The target is a bacterial HicA family toxin from a type II toxin-antitoxin system: MNLVYSCVLCIITHTNSADIIKRLKADGWYRLNTVGSHHQFKHPTKPGKVTVPHPKKDLPEPTLRSIMKQAGLK

The starting binder is an antibody Fv: VH: QVQLQESGPGLVKPSETLSLTCAVSGYSVSSRYYLGWIRQPPGKGLEWIGSIYPSGVTFYNPSLKSRVTISVDTSKNQFSLKLSSVTAADTAVYYCAGGVVPTYGFDNWGQGTLVTVSS VL: QSVLTQPPSVSAAPGQKVTISCSGSSSNIGYEDVSWYQQLPGTAPKKLIYDDNKRPSGIPDRFSGSKSGTSATLGITGLQTGDEADYYCGTDLIGGNYVFGGGTKLEIK

The predicted pose of the binder on its target:
Amino acid sequence: MNLVYSCVLCIITHTNSADIIKRLKADGWYRLNTVGSHHQFKHPTKPGKVTVPHPKKDLPEPTLRSIMKQAGLK
Amino acid sequence: QVQLQESGPGLVKPSETLSLTCAVSGYSVSSRYYLGWIRQPPGKGLEWIGSIYPSGVTFYNPSLKSRVTISVDTSKNQFSLKLSSVTAADTAVYYCAGGVVPTYGFDNWGQGTLVTVSS
Amino acid sequence: QSVLTQPPSVSAAPGQKVTISCSGSSSNIGYEDVSWYQQLPGTAPKKLIYDDNKRPSGIPDRFSGSKSGTSATLGITGLQTGDEADYYCGTDLIGGNYVFGGGTKLEIK
Repeated sequence: MNLVYSCVLCIITHTNSADIIKRLKADGWYRLNTVGSHHQFKHPTKPGKVTVPHPKKDLPEPTLRSIMKQAGLK
Repeated sequence: QVQLQESGPGLVKPSETLSLTCAVSGYSVSSRYYLGWIRQPPGKGLEWIGSIYPSGVTFYNPSLKSRVTISVDTSKNQFSLKLSSVTAADTAVYYCAGGVVPTYGFDNWGQGTLVTVSS
Repeated sequence: QSVLTQPPSVSAAPGQKVTISCSGSSSNIGYEDVSWYQQLPGTAPKKLIYDDNKRPSGIPDRFSGSKSGTSATLGITGLQTGDEADYYCGTDLIGGNYVFGGGTKLEIK
């Protein structure tokens, strides 16, 4: 089985918190509130909340993966 | 190619309920298409009344929230607006408008329908 | 009175450039994407700009948008008499509601 991980490298290049927020908004997430540097997002039809630390020039990869998983994005 | 068309009575008596329907063609309301109701009193600016998603989730202008109900009927591809206890201040052109990405605003607008509140 | 403030009117001659401002706060323009709408006399509004500075298909590049801090600006160059209209900014509010600016009448002399 040949697995290609080129999409993982594409995800890594989107580390800026502003870019991730833009992607959330394009998927229909809206800003629910802010608590300090933590911006909370909700989706009208998806469950749960997504929290993004903002502003952040470079999000750590584990944080980015957690945000994407919470938003149901890959 | 999405088309929106408002319909409903053009004249409503004070204290009664204003009721409008927005028919959507060229797109299914069971998809991600969201719809907003916006009004414009003659010679005045645009006022967002509220928005609804096909799921039934609604958002309302706080200044109108106690009097407004927005609903969806996915089997008819239609959205509805009810505004209760109207006064002359509710006289306006009422638009339905919609889009696919809410943060990008309203892509498609109906032609609008004038509703006059008068005895 | 809207939480987004626009000048009531602006005017310019054909061929000139005009800008229309939209002032808000951190809880709207500061955090959220701005759209602009054109309303020609007797017609429904039409979206000109979304996501602060992007044009829908069919909108000429003489219409531009920008944002700085809590203010957004619509720019129109090469003004034509057909540009005489009302212009509205709009944006999300925190919590998922929406708001329009008060509107700006563009007069072409």

The site spans a helix bearing Lys22, Lys25, Ala26 and Asp27, a strand bearing Tyr30 and Arg31, and a loop around Pro44. Binder residues carry H: or L: for the heavy or light chain and are numbered sequentially, without an antibody scheme; unprefixed residues are the target's. All structures and binding effects here are computed, not measured, and may be mistaken.

The first mutant swaps L:Tyr31 to Ile and L:Asp51 to Ser. The tyrosine lies against Arg31 and His39, its backbone hydrogen bonding to Lys25 and Arg31, while the aspartate pairs with Lys22. Together the swaps yield a tighter predicted binder, and both carry forward. L:Ile31 keeps the packing and backbone bond to Arg31, and L:Ser51 has no lasting contact. Across the site, H:Arg32 loses its hydrogen bond to Asp27, but H:Ser55 gains one to the Pro44 backbone, H:Val101 meets Gly28 and H:Tyr104 meets Ala26. Better seating of the heavy chain may outweigh the lost salt bridge.

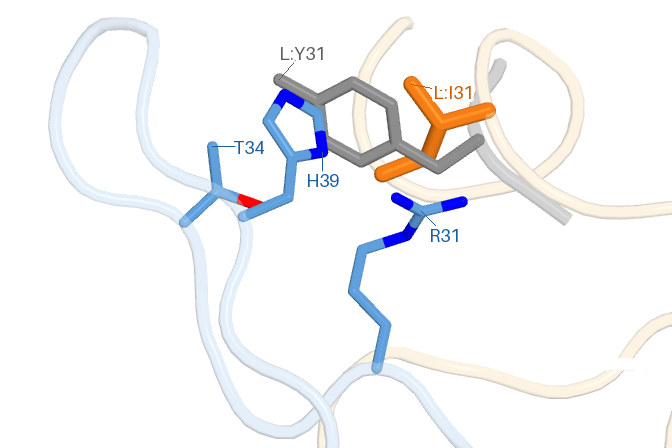
L:Tyr31 to Ile beside Arg31, Thr34 and His39, with the old side chain gray, the new one orange and target residues blue. Each close-up shows one of several predicted models, with close polar atoms joined by dashes; the description keeps to bonds found in a majority of the models.

Next come H:Tyr53 to Phe and H:Val57 to Tyr, at two positions that rest on Pro44. The modelled effect is lower affinity than in the best design so far. H:Phe53 still covers the proline, but H:Tyr57 leaves it and only grazes Tyr30, so the added bulk seems to buy nothing.

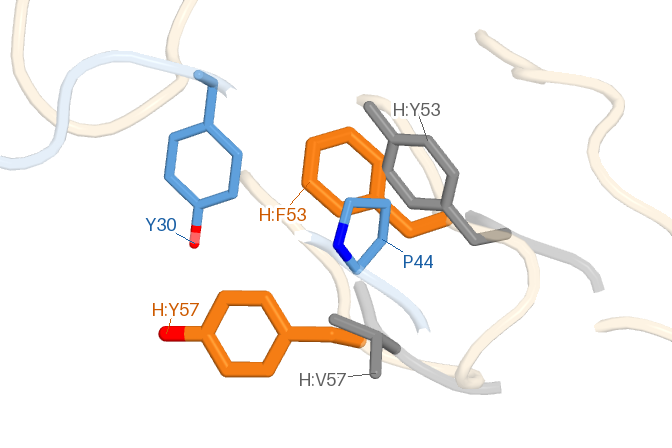
H:Tyr53 to Phe and H:Val57 to Tyr, with Tyr30 and Pro44.

In CDR-L3, one mutant pairs L:Ile94 to Val with L:Gly96 to Ile. The isoleucine leans on Arg31, and the glycine skims Tyr30 and Arg31. These swaps make predicted binding much weaker. L:Val94 touches Arg31 and Asn33, and L:Ile96 reaches Tyr30, so lost contact is no explanation. The loop may need glycine's backbone freedom.

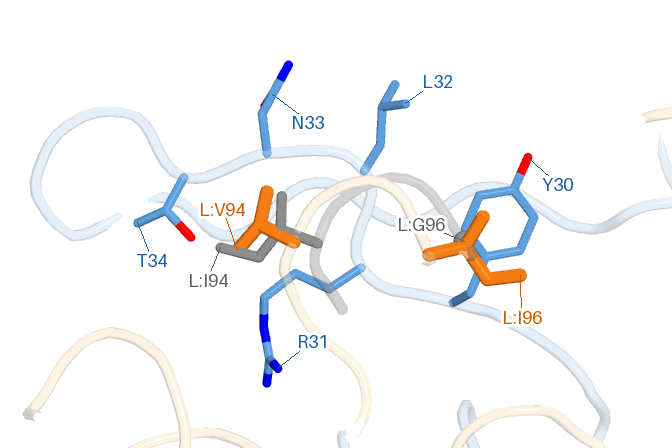
L:Ile94 to Val and L:Gly96 to Ile along Tyr30 to Thr34.

The same loop takes L:Leu93 to Tyr and L:Ile94 to Phe, where the leucine brushes Arg31 and the isoleucine packs against it. The change hurts computed binding. L:Tyr93 remains peripheral, while L:Phe94 contacts Arg31 and Asn33. Rings may fit this strand less well, though the contacts show no clear cause.

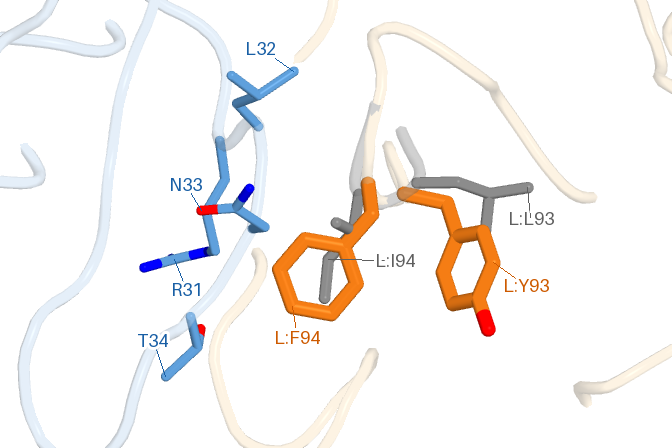
L:Ile94 to Phe and L:Leu93 to Tyr along Arg31 to Thr34.

Another mutant combines H:Phe59 to Tyr, at the contact with Tyr30, and L:Ile31 to Gly, at the contact with Arg31. Following these swaps, predicted binding is sharply reduced, and the binder cannot be placed reliably. Removing the side chain that lies on Arg31 is a plausible cause, but the added hydroxyl could also matter.

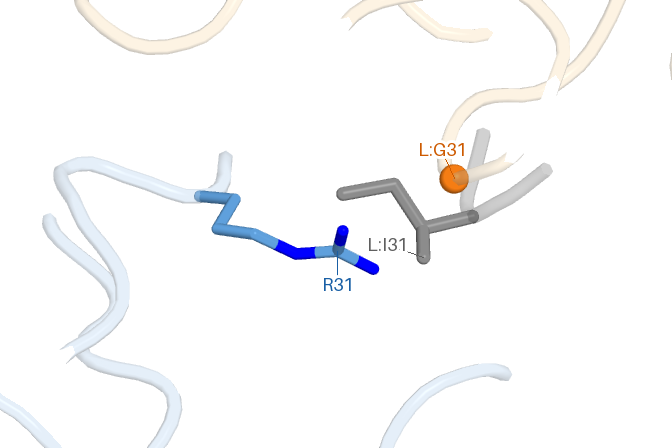
L:Ile31 to Gly beside Arg31.

H:Val57 to Thr alters a Pro44 contact, and alongside it L:Glu32 to Lys replaces an acid that bridges Lys25 and Arg31. This binder is predicted to fall far short of the best design so far. Its position on the target is uncertain, but a lysine facing two positive side chains would probably turn attraction into repulsion.

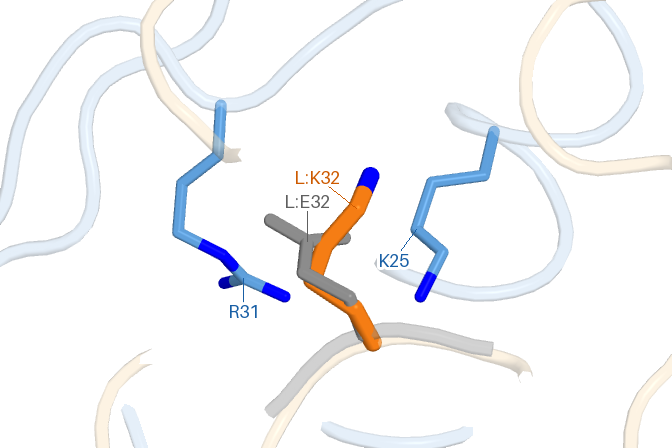
L:Glu32 to Lys laid onto the earlier design's pose, with Lys25 and Arg31.

L:Ile31 to Val shortens the side chain on Arg31, while L:Asp33 to Thr replaces a salt-bridge partner of Lys25. The pair yields a looser binder in the model. L:Val31 retains both packing and hydrogen bond, but L:Thr33 holds nothing steadily. The binder shifts, moving H:Tyr53 from Pro44 toward Lys25, Ala26 and Gly28, which suggests that the acid helps fix its orientation.

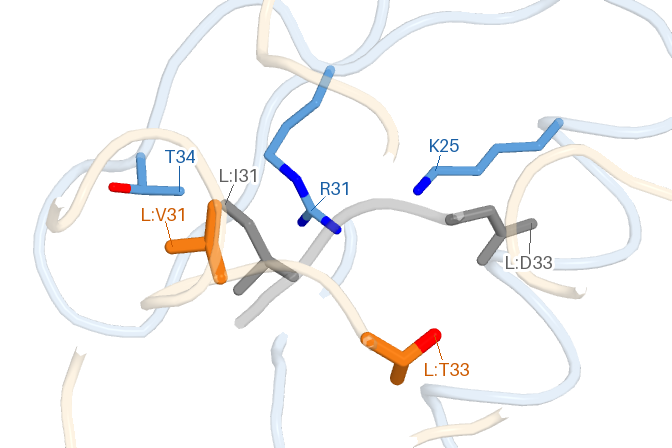
L:Ile31 to Val and L:Asp33 to Thr, with Lys25, Arg31 and Thr34.

H:Val57 to Tyr returns, now with H:Thr103 to Glu; the old residues touch Pro44 and Lys25, respectively. Here the swaps lower predicted affinity substantially. H:Tyr57 stays on Pro44 and H:Glu103 forms a salt bridge with Lys25, but the complex rearranges, and H:Tyr53 and H:Ser55 both let go of Pro44. Light-chain acids already serve Lys25, so another may add little while disturbing the fit.

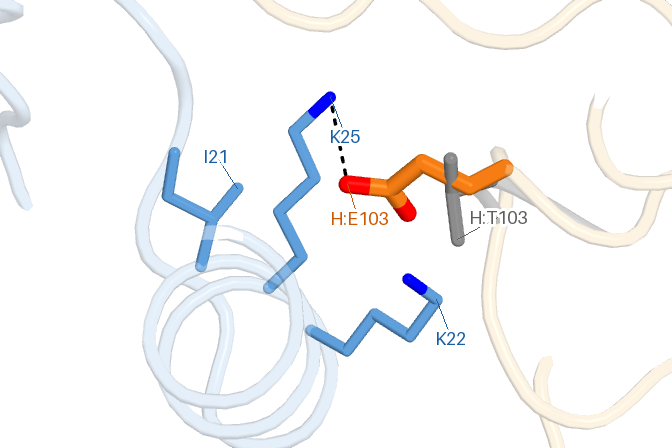
H:Thr103 to Glu near Ile21, Lys22 and Lys25, with the old binder laid onto the new pose.

H:Phe59 to Asn and L:Ile94 to Ser put small polar groups where hydrophobic ones meet Tyr30 and Arg31. They make modelled binding weaker. H:Asn59 disengages, and L:Ser94 only brushes Arg31 and Leu32. H:Thr103 picks up Tyr30 and L:Gly95 gains a backbone bond to Leu32, apparently too little to replace the nonpolar packing.

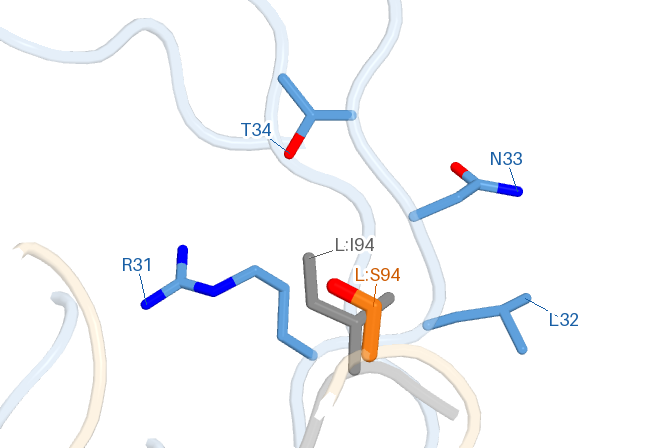
L:Ile94 to Ser along Arg31 to Thr34.

L:Ile31 to Gly and L:Ile94 to Val trim both isoleucines that pack against Arg31. The change is predicted to hurt binding badly. L:Gly31 makes backbone hydrogen bonds to Lys25 and Arg31 but offers no packing, and L:Val94 hardly reaches the strand. Arg31 seems to need nonpolar cover as well as polar partners.

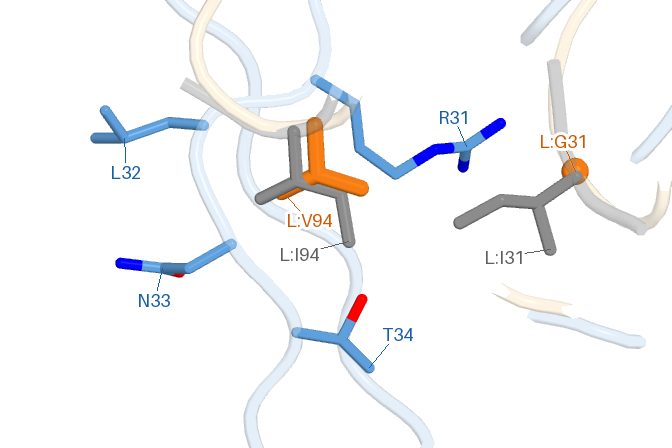
L:Ile31 to Gly and L:Ile94 to Val, with Arg31 to Thr34.

L:Ile31 to Ser comes with L:Gly95 to Trp, again changing the packing on Arg31 and also a glycine whose backbone bonds to that of Arg31. Afterward, computed binding is greatly reduced, and no trustworthy arrangement emerges. Tryptophan could obstruct the close approach of the two backbones, while serine would give up hydrophobic contact.

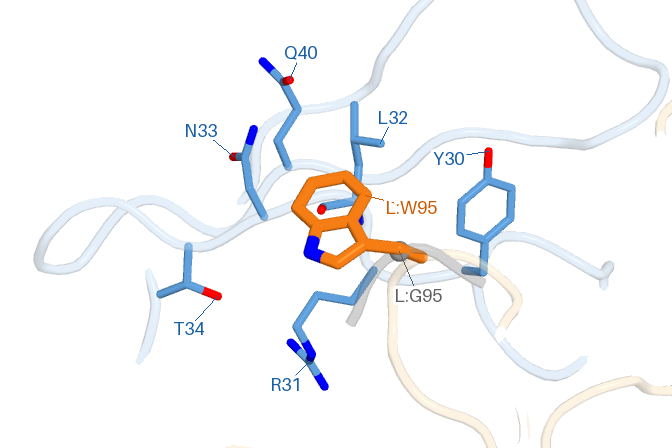
L:Gly95 to Trp laid onto the earlier design's pose, with Tyr30 to Thr34 and Gln40.

On the heavy chain, H:Tyr53 to Ile and H:Thr103 to Ala change residues touching Pro44 and Lys25. This mutant is predicted to outbind the best design so far, and both swaps are kept. H:Ile53 spans Tyr30 and Pro44, and H:Ala103 still meets Lys25. H:Pro54 gains Thr45 and H:Pro102 gains Gly28 and Tyr30, although H:Ser55 loses its hydrogen bond. Smaller side chains may let both loops settle closer.

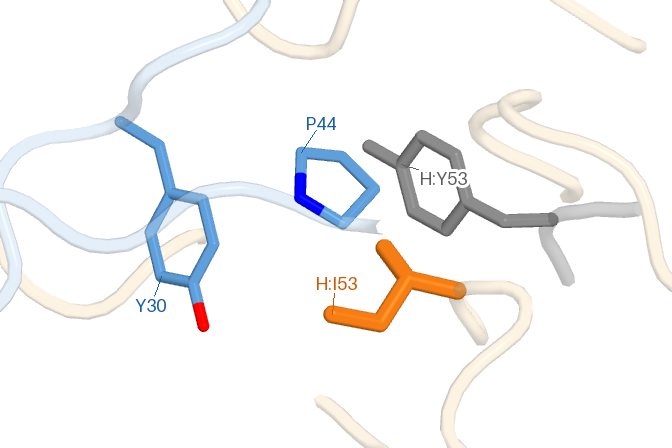
H:Tyr53 to Ile, with Tyr30 and Pro44.

On that background, L:Ile31 to Val trims the Arg31 contact, and L:Ser51 to Gly removes a side chain that just grazes Lys22. The result is a much looser predicted binder. L:Val31 keeps its interactions with Arg31, L:Gly51 makes no steady contact, and H:Ile53 slips off Tyr30. These modest differences do not explain so large a drop.

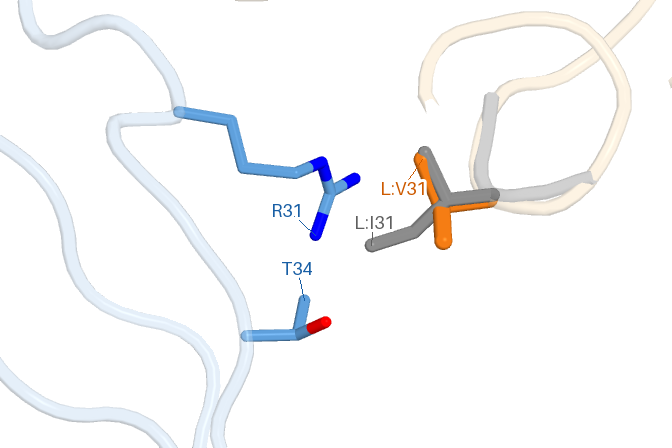
L:Ile31 to Val near Arg31 and Thr34, with the old binder laid onto the new pose.

In CDR-H3, H:Val101 to Asn and H:Tyr104 to Gly replace the residues lying on Gly28 and Ala26. They lower computed affinity steeply. Neither new residue engages the target, and the binder moves, pulling H:Ile53 off Tyr30 and Pro44 and H:Pro54 off Thr45. The small residues at the helix end probably offer a surface for nonpolar packing that steadies the heavy chain.

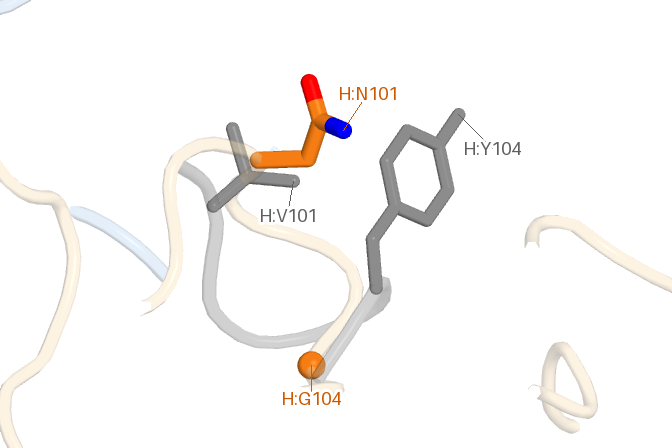
H:Val101 to Asn and H:Tyr104 to Gly, with the old binder laid onto the new pose.

H:Phe59 to Leu removes the ring against Tyr30, and L:Asp92 to His removes an acid paired with Lys25. The swaps make expected binding weaker. Neither replacement keeps a stable contact, and packing on Thr45, Ala26 and Arg31 is lost elsewhere. Both the aromatic contact and the charge pair may contribute.

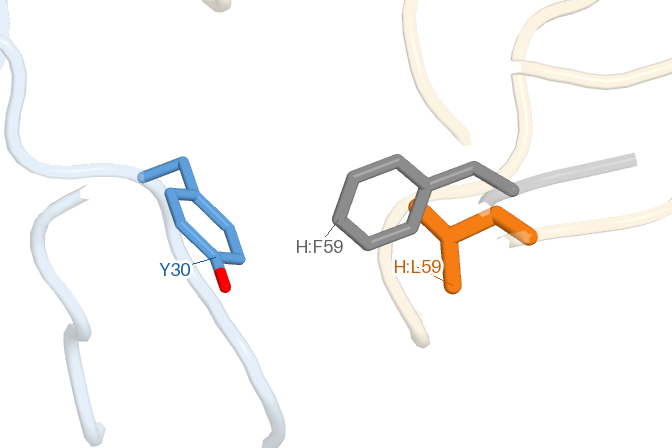
H:Phe59 to Leu beside Tyr30.

H:Pro54 to Ala changes the residue on Thr45, while L:Glu32 to Asp shortens the acid bridging Lys25 and Arg31. The change helps predicted binding, and this becomes the best design so far. H:Ala54 only skims Thr45, but L:Asp32 keeps both salt bridges. L:Ile31 now reaches Ile21 and His39, and the L:Ser27 backbone bonds to Arg31. The shorter acid may draw CDR-L1 toward the target.

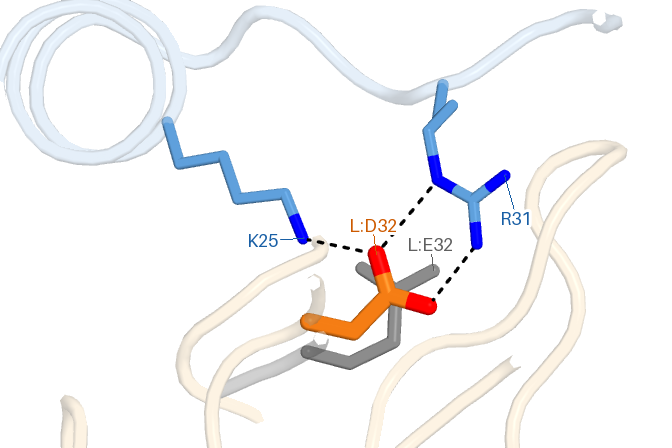
L:Glu32 to Asp, with Lys25 and Arg31.

H:Ala103 to Thr and L:Asp32 to Glu restore two original residues, at the contact with Lys25 and the bridge to Lys25 and Arg31. Following these reversions, modelled binding is reduced. H:Thr103 touches Lys22 instead, and L:Glu32 keeps both bridges, but the newly gained contacts of L:Ser27 and L:Ile31 vanish. Since H:Ala54 remains, this supports a role for the shorter acid, though the threonine may share responsibility.

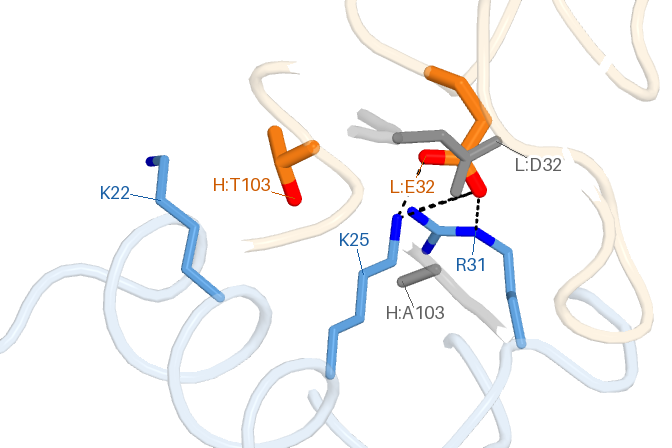
L:Asp32 to Glu and H:Ala103 to Thr, with Lys22, Lys25 and Arg31.

The best design overall carries H:Tyr53 to Ile, H:Pro54 to Ala, H:Thr103 to Ala, L:Tyr31 to Ile, L:Glu32 to Asp and L:Asp51 to Ser. It has a confidently modelled interface and is predicted to bind far better than the start: VH: QVQLQESGPGLVKPSETLSLTCAVSGYSVSSRYYLGWIRQPPGKGLEWIGSIIASGVTFYNPSLKSRVTISVDTSKNQFSLKLSSVTAADTAVYYCAGGVVPAYGFDNWGQGTLVTVSS VL: QSVLTQPPSVSAAPGQKVTISCSGSSSNIGIDDVSWYQQLPGTAPKKLIYSDNKRPSGIPDRFSGSKSGTSATLGITGLQTGDEADYYCGTDLIGGNYVFGGGTKLEIK

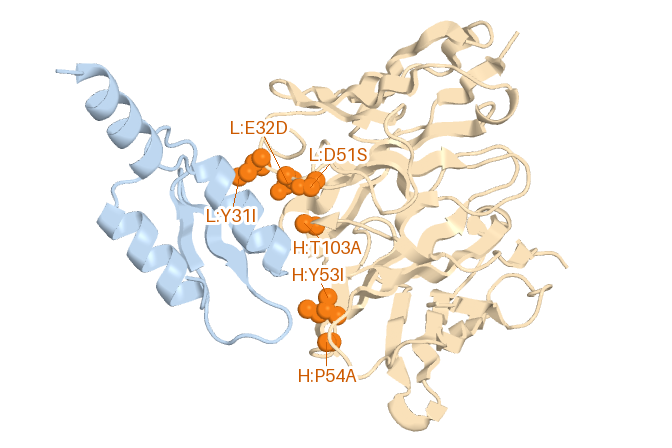
The whole final complex, target pale blue and binder pale orange, with side chains that differ from the start as orange spheres.

Because every mutant changes two residues, preferences at single positions remain inferences. The predictions favor acids around Lys22, Lys25 and Arg31: aspartate at L:32 bridges Lys25 and Arg31, supported by L:Asp33, L:Asp52 and L:Asp92 on the lysines. They also favor isoleucines at L:31 and L:94 to cover Arg31, and glycines at L:95 and L:96 to bond with the strand's backbone.

On the heavy chain, they favor H:Ile53 across Tyr30 and Pro44, H:Phe59 on Tyr30, H:Val101 and H:Tyr104 over Gly28 and Ala26, and a small, neutral residue at H:103. They argue against shrinking either light-chain isoleucine, adding bulk to CDR-L3 or H:57, placing an acid at H:103, and neutralizing or reversing the light-chain charges that face Lys25.